Scientist: The target is a LAGLIDADG homing endonuclease domain-containing protein from the TACK group, possibly just one domain of it: MGTYRLDLLYKWSSGRGFIVTPRSKIKWGENYIGDMNKVQENESYLLVNLLYNMDERGKVTNTGFSINTNSRDREMLEEVKKVIKTCWIEYPDTPESLNFRIASVLSGFTGINEWKFLEP

The starting binder is this nanobody: DVQLVESGGGLVQAGGSLRLSCAASGFTISDSVMYWGRQAPGKGREWVSGILPKGDYKAYASSVKGRFTISRDNAKNTLYLQMNNLKPEDTALYYCVKLKNLKTIPSVNNEEYGYWGQGTQVTVSS

A model of the two together, with the target as the first chain:
């Protein structure tokens, strides 16, 4: 049994959005701390810290989450919170599905249609 | 005027393959968050796979990862789900979803998240 942290970090500006967390790090069972050095002063960002336990059979249970952002869109933030809570209530499937759902909320509230992983 | 029409379902033996299509009209599919969901008899709706607008990001539920592939053809304005190595537990009504703009939906529930097609039935025999 171990305790893990996965940071999901997003940034956006000027009609473009990026998933800053590398694609290879969006997985259970490995720690990843979001790299805020990749966020410029003129960019909006959302940082989601996921804290969870994983047993030897791979069962994930959350122990908490937190959100840090410079966005003032309170409705968007409440929807992100709902998505995280829903995905951790008897339904956590994959970190990829959670990432997709959070990015989908961001797309819908910002109107930004282009979202890429920052690193290829 | 948003319409989503699924097709390609049918009866197939376990281990077989099917390709589902979702023909979209009233919007440009590449500008939208799109996903496939499914509902087995007597069960709740299950998210299967999604694709982000214009980007290369695709996501899958663990029950289908490695077997199913989501894709789109922007010229045909059509979303696809390639389903390989089908299992009896994949039996369900499959539907595609276009995510609505969330700023225009002040309260959120499953039906208010998106526009839904009528679905196409997939039945996998053992």
């Amino acid at each position: 049994m171990g305790t893990y942290r996965l940071d999901l970090l997003y940034k956006w500006s000027s009609g473009r959005g990026f998933i800053v967390t590398p694609r290879s790090k969006i997985k259970w069972g490995e720690n990843y701390i979001g790299d805020m050095n990749k966020v410029q002063e003129n960019e909006s960002y959302l940082l989601v810290n996921l804290l969870y336990n994983m047993d030897e059979r791979g069962k994930v249970t959350n122990t908490g989450f937190s959100i840090n952002t410079n966005s003032r869109d309170r409705e968007m933030l409440e929807e992100v919170k709902k998505v995280i809570k829903t995905c951790w209530i008897e339904y956590p499937d994959t970190p990829e599905s959670l990432n997709f759902r959070i990015a989908s909320v961001l797309s819908g509230f910002t109107g930004i249609n282009e979202w890429k992983f920052l690193e290829p | 005027d948003v319409q989503l029409v699924e097709s390609g379902g049918g009866l197939v033996q376990a281990g077989g393959s099917l390709r589902l299509s979702c023909a979209a009209s009233g919007f440009t599919i590449s500008d939208s968050v799109m996903y496939w969901g499914r509902q087995a008899p007597g069960k709740g709706r299950e998210w299967v796979s999604g694709i982000l607008p214009k980007g290369d990001y695709k996501a899958y539920a663990s029950s289908v990862k490695g077997r199913f592939t989501i894709s789109r053809d922007n010229a045909k304005n059509t979303l696809y789900l390639q389903m390989n190595n089908l299992k009896p537990e994949d039996t369900a009504l499959y539907y595609c979803v276009k995510l609505k703009n969330l700023k225009t939906i002040p309260s959120v529930n499953n039906e208010e998240y998106g526009y839904w097609g009528q679905g196409t039935q997939v039945t996998v025999s053992s």

How does it sit, numbering each chain sequentially?

Colleague: Every structure and outcome here is computed, and nothing is measured. The binder's Val33, Trp47, Leu52, Tyr57 and Ala59 surround Phe100 on a target helix. In CDR2, Pro53 and Lys54 meet the target's loop residue Asn113, while CDR3's Leu102 and Lys103 rest on target Gly108 and Phe109. Framework Tyr60 and Ser62 hydrogen-bond to target Thr94 and Asp93 respectively, and Lys65 forms a salt bridge with target Glu96.

Scientist: Is the predicted effect of p.Gly50Pro with p.Leu102Arg on affinity positive, negative or null?

Colleague: Strongly negative. CDR2's Gly50 grazes target Phe100 and CDR3's Leu102 lies against target Gly108, but the mutant has no reliable placement. Proline restricts the backbone and arginine adds charge; either could be responsible.

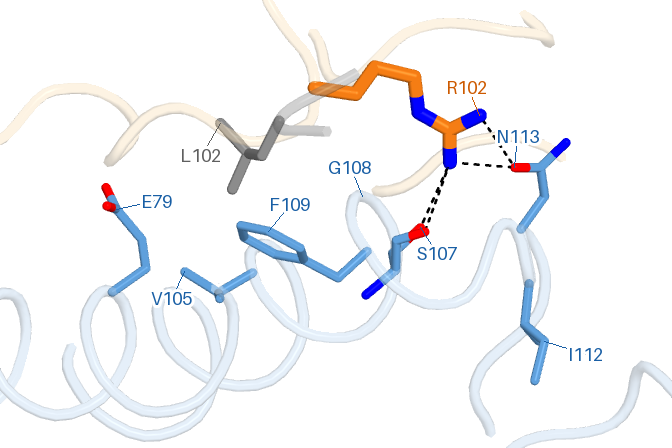
The p.Leu102Arg site near target Ser107, Gly108 and Phe109, with the old side chain gray, the new one orange and target residues blue. Only one of the repeated predictions is pictured each time, with dashes for its possible hydrogen bonds; the text counts only contacts that most of the models share.

Scientist: Does p.Tyr57Arg, in CDR2, sacrifice predicted binding strength?

Colleague: Yes, heavily. Tyr57 hydrogen-bonds to the target's Asn99 and Glu96 backbone, and packs against Asn99, Phe100 and Phe117. With arginine, no convincing complex emerges, perhaps because charge suits those aromatic neighbors poorly.

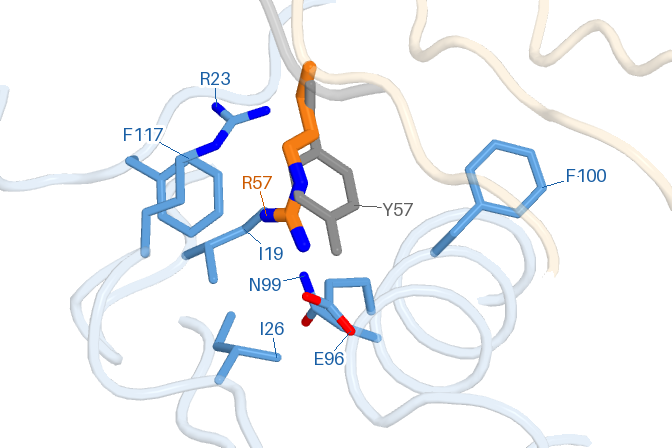
The p.Tyr57Arg mutant laid onto the earlier pose, near target Asn99, Phe100 and Phe117.

Scientist: What would you expect from p.Val33Gly with p.Tyr113Phe?

Colleague: Much weaker binding is expected. CDR1's Val33 touches target Phe100 and Ser104, whereas CDR3's Tyr113 has no steady partner. The mutant's position is uncertain. Glycine may leave a gap, but that isn't separable from losing the tyrosine hydroxyl.

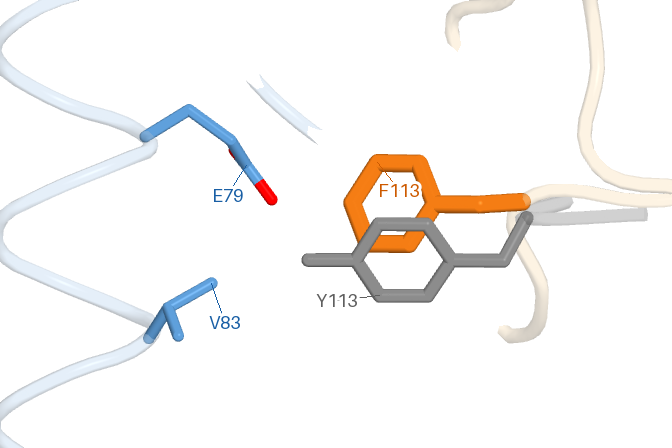
The p.Tyr113Phe site laid onto the earlier pose, with target Glu79 and Val83.

Scientist: Would p.Tyr57Phe be expected to bind less well than the current lead, our starting design?

Colleague: Yes, weaker binding is predicted. Without the hydroxyl, the hydrogen bonds go. The ring keeps target Asn99 and Phe100 and trades Phe117 for Ile19 and Ala103, which apparently doesn't compensate.

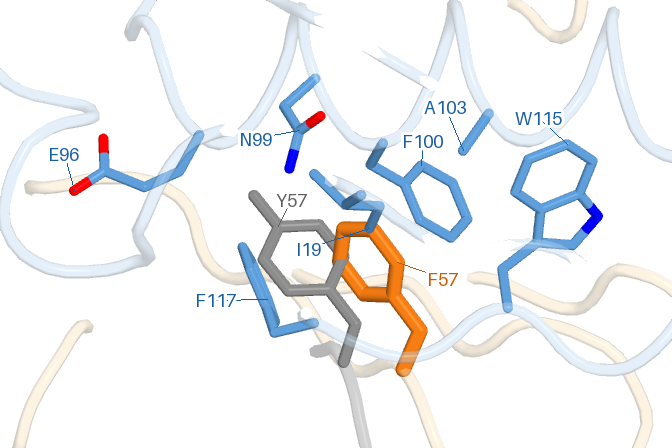
The p.Tyr57Phe site with target Ile19, Asn99, Phe100 and Ala103.

Scientist: Your verdict on p.Tyr57Gln: help, hindrance or neither?

Colleague: A major predicted hindrance. Glutamine can hydrogen-bond but offers little of tyrosine's nonpolar surface for the target's phenylalanines, which may be why it finds no dependable binding mode.

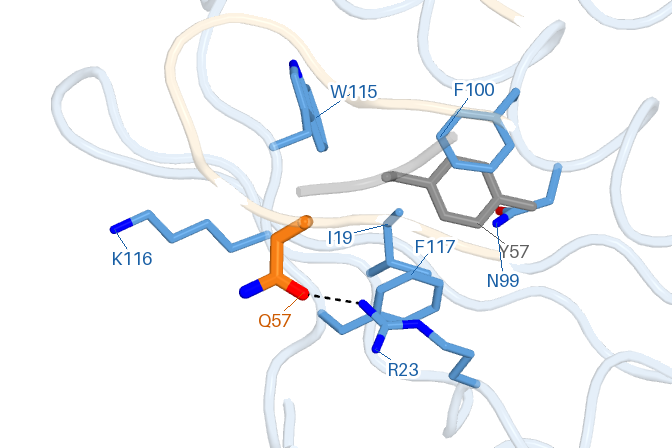
The p.Tyr57Gln site among target Ile19, Phe100 and Phe117.

Scientist: Is the interaction likely to be reinforced by p.Val33Asp with p.Tyr57Trp?

Colleague: No, likely badly undermined. Both original residues pack against target Phe100, and the mutant doesn't dock convincingly. Aspartate brings charge to a greasy contact and tryptophan may crowd it, though their effects can't be separated.

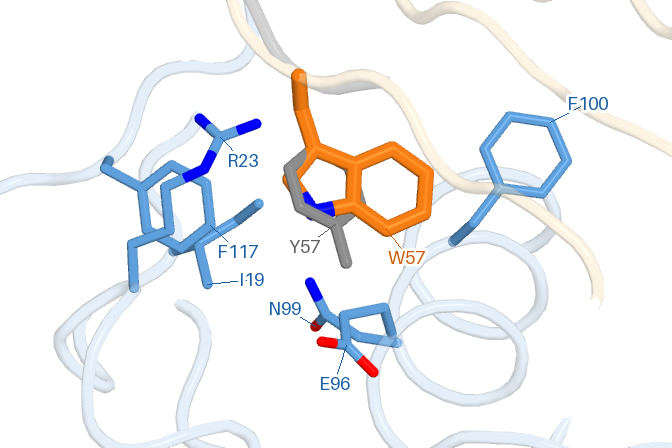
The p.Tyr57Trp site laid onto the earlier pose, near target Asn99, Phe100 and Phe117.

Scientist: Is the computed effect of p.Lys54His positive, negative or null?

Colleague: Sharply negative. This CDR2 position keeps target Asn113 and adds Glu114, while the binder's Ala59 loses target Glu96. Giving up positive charge near a glutamate might matter, but the contacts hardly explain so large a drop.

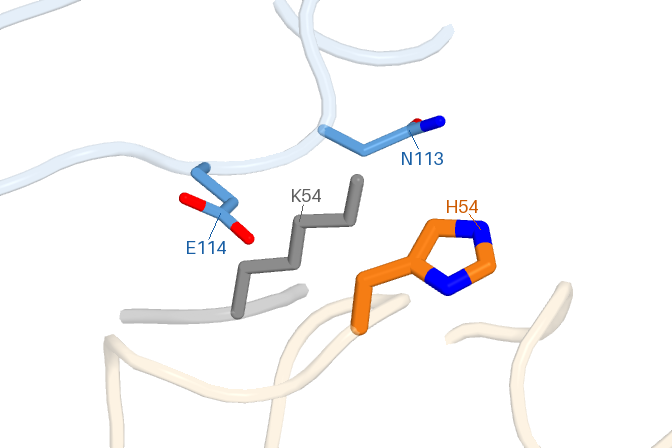
The p.Lys54His site beside target Asn113 and Glu114.

Scientist: Does p.Tyr57Gly sacrifice strength in the predictions?

Colleague: Yes, a great deal, and the pose becomes unreliable. Glycine has no side chain to replace tyrosine's packing or hydrogen bonds, and may also loosen CDR2.

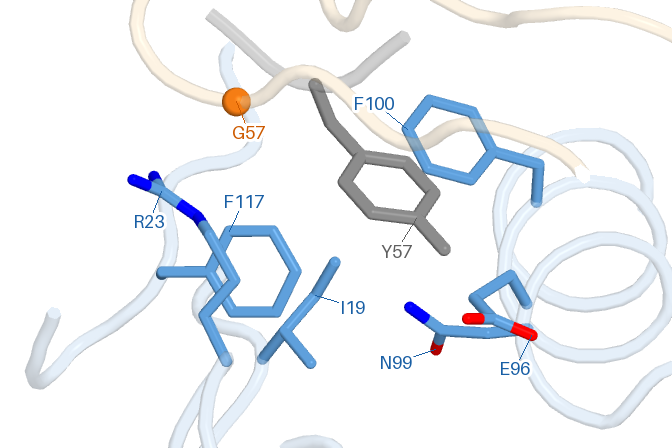
The p.Tyr57Gly site with target Glu96, Asn99, Phe100 and Phe117.

Scientist: What would you expect if p.Leu102Trp were applied?

Colleague: Far weaker binding is expected, with no settled pose. Leucine lies against target Gly108, where the helix backbone is exposed, and a bulky indole plausibly cannot fit that close approach.

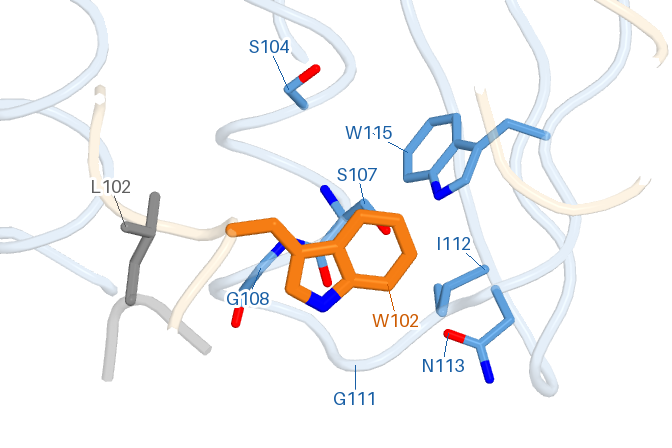
The p.Leu102Trp mutant laid onto the earlier pose, near target Ser104, Ser107 and Gly108.

Scientist: Would p.Val33Met with p.Leu52Tyr be expected to bind less well than the current lead?

Colleague: Yes, much poorer binding is predicted. Val33 and CDR2's Leu52 share target Phe100, with Leu52 also touching Ala103. No trustworthy complex forms, perhaps through crowding, though neither enlargement can be singled out.

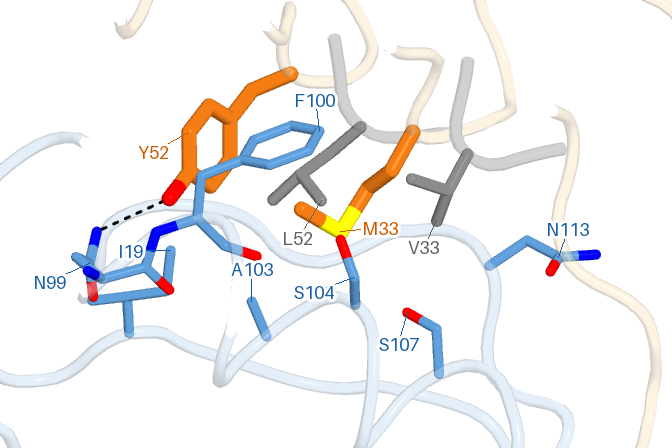
The p.Leu52Tyr and p.Val33Met sites around target Phe100, Ala103 and Ser104.

Scientist: Is p.Tyr57Ile a help, a hindrance or neither?

Colleague: A predicted help, and it becomes the current lead. Isoleucine gives up tyrosine's hydrogen bonds and helix contacts, keeps target Phe117, and gains Ile19, Trp115 and Lys116 on the strands. The binder's Val33 loses target Ser104. I infer that a compact, branched hydrophobe fits this strand patch well enough to outweigh those losses.

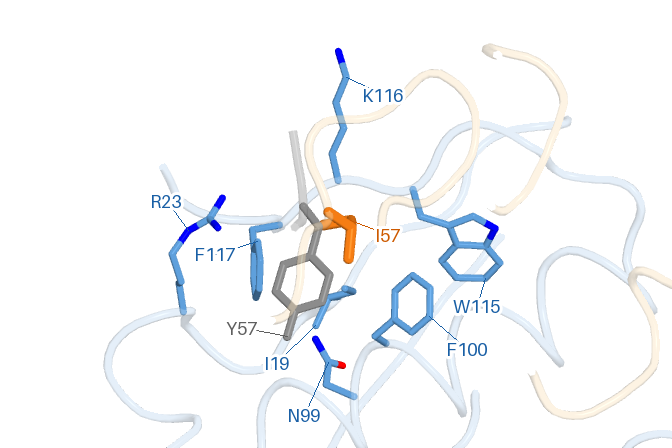
The p.Tyr57Ile site against target Ile19, Trp115, Lys116 and Phe117.

Scientist: Building on that, is p.Leu99Phe likely to reinforce the interaction?

Colleague: No, it likely undermines it severely. Either residue at this CDR3 position only brushes target Ser104, so contacts offer no explanation. The ring might disturb the loop's own packing.

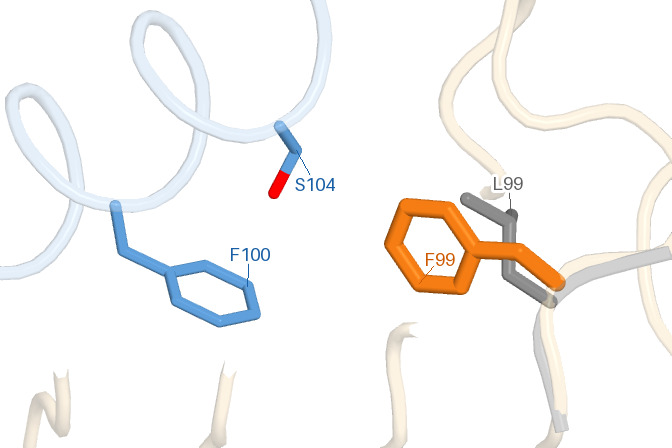
The p.Leu99Phe site near target Phe100 and Ser104.

Scientist: Is the modelled effect of p.Ile105Val positive, negative or null?

Colleague: Positive, so the current lead now carries it alongside Ile57. In CDR3, Ile105 packs against target Lys82 and Val83, and its backbone hydrogen-bonds to Glu79. Valine retains only Val83. The smaller side chain may sit more easily against that helix, but the contacts don't explain the gain.

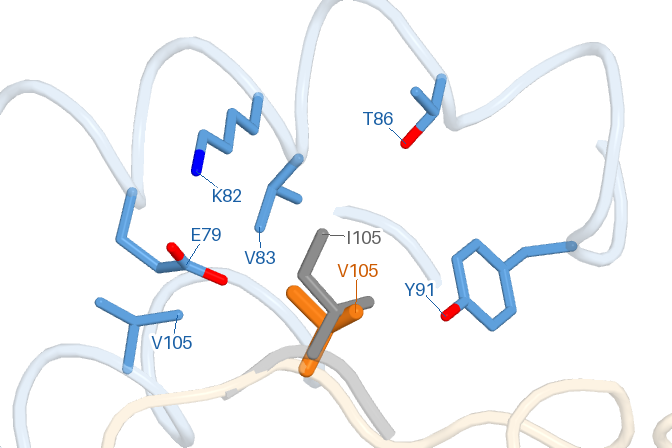
The p.Ile105Val site with target Glu79, Lys82 and Val83.

Scientist: Does p.Lys58Thr sacrifice computed strength?

Colleague: Yes, substantially. CDR2's Lys58 has no steady target contact, and threonine merely skims target Arg23. The cause is unclear, though it could involve the loop's shape.

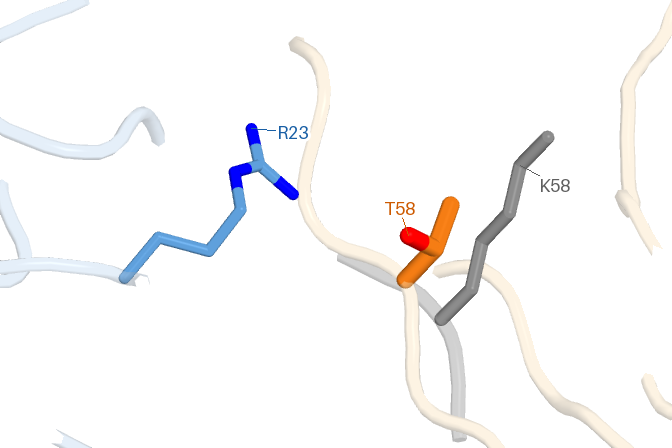
The p.Lys58Thr site near target Arg23.

Scientist: What would you expect from p.Asp31Gly?

Colleague: Much weaker binding is expected. This CDR1 position grazes target Asn113 either way, and the binder's Lys103 even gains target Gly108. Contacts don't account for it; extra loop flexibility might.

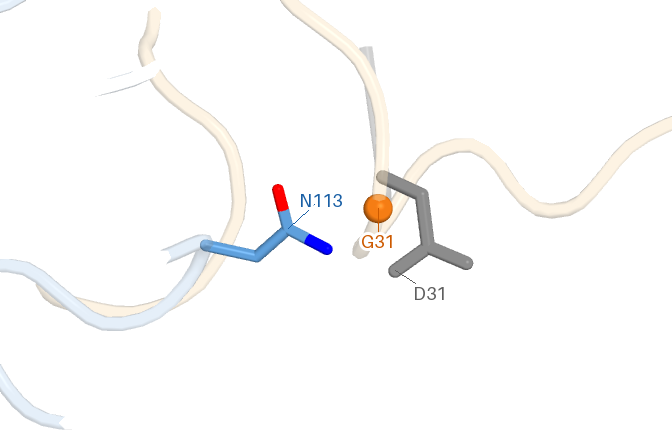
The p.Asp31Gly site near target Asn113.

Scientist: Would p.Pro53Thr be expected to bind less well than the current lead?

Colleague: Yes, far weaker binding is predicted. Threonine keeps proline's packing on target Asn113, and both it and the Lys54 backbone gain hydrogen bonds to that residue's backbone. Meanwhile, the binder's Asp56 loses the current lead's salt bridge to target Arg23, and Tyr60 its bond to Thr94. Proline's rigidity may matter more to CDR2 than the added bonds.

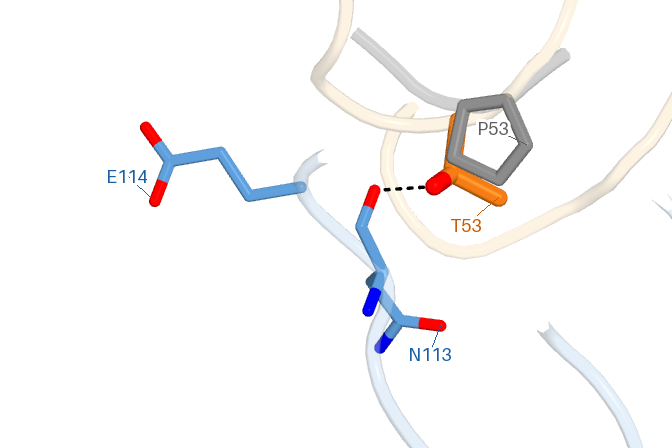
The p.Pro53Thr site beside target Asn113 and Glu114.

Scientist: Your verdict on p.Ala59His with p.Leu102Pro?

Colleague: A predicted help, and both join the current lead. In CDR2, histidine keeps alanine's contacts with target Glu96 and Phe100 and adds Ser97. Leu102 by now only brushes target Ser104, Val105 and Gly108; proline still brushes Ser104 and Gly108. The binder's Val33 loses target Phe100, and the Asp56 and Tyr60 bonds go here too, so they seem dispensable. Histidine may cover the helix better, or proline may stiffen CDR3, but neither can take sole credit.

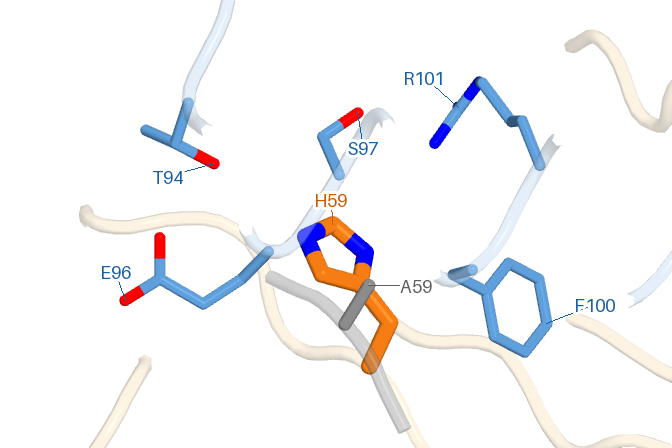
The p.Ala59His site against target Glu96, Ser97 and Phe100.

Scientist: Is the interaction likely to be reinforced by p.Gly50Asn?

Colleague: No, likely greatly undermined, with no credible pose. Gly50 just touches target Phe100, and there may be no room for a side chain, which would also fit the earlier proline-containing mutant.

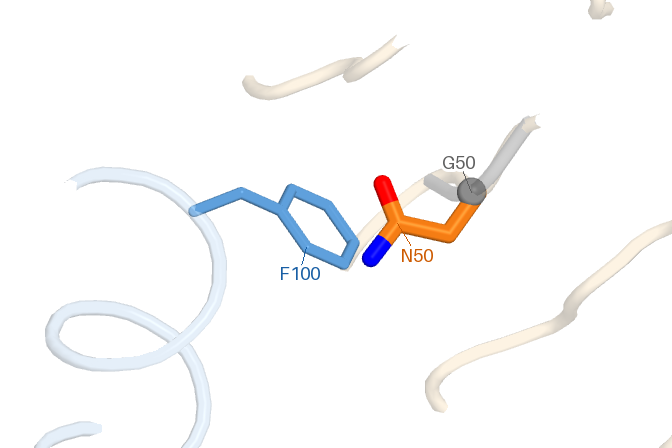
The p.Gly50Asn mutant laid onto the earlier pose, beside target Phe100.

Scientist: Which design comes out best overall?

Colleague: The one carrying p.Tyr57Ile, p.Ile105Val, p.Ala59His and p.Leu102Pro. It has a confidently modelled interface and is predicted to bind far better than the start. Its sequence is: DVQLVESGGGLVQAGGSLRLSCAASGFTISDSVMYWGRQAPGKGREWVSGILPKGDIKHYASSVKGRFTISRDNAKNTLYLQMNNLKPEDTALYYCVKLKNPKTVPSVNNEEYGYWGQGTQVTVSS

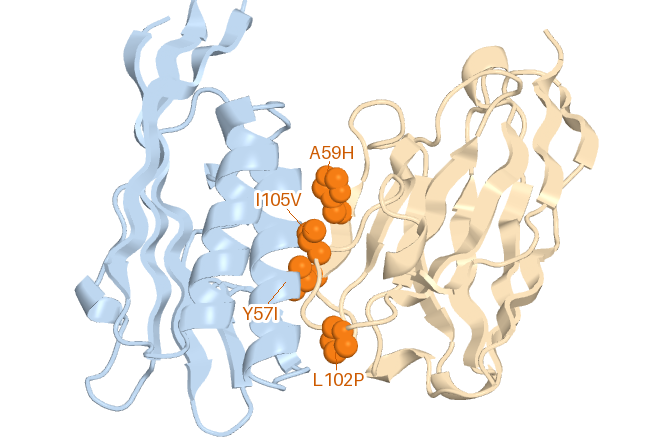
The final complex, with the target pale blue, the binder pale orange and the changed side chains as orange spheres.

Scientist: So what does this target want from a binder?

Colleague: The predictions favor enclosing its Phe100 with the binder's Trp47, Leu52 and His59, with glycine kept at 50. At 57 they favor a branched hydrophobe against target Ile19, Trp115, Lys116 and Phe117. Binder Pro53 and Lys54 meet target Asn113, and Lys65 supplies positive charge for Glu96. In CDR3, Lys103 rests on target Phe109, a small hydrophobe at 105 meets Val83 and Arg101, and Pro106 covers Ser104. His59 and Pro102 are supported only as a pair.

They disfavor arginine, glutamine, glycine or phenylalanine at binder position 57 and bulky aromatics at 99 or 102. They also argue for keeping Asp31 and Lys58, despite their scant contact, and against trading Pro53 for extra hydrogen bonds.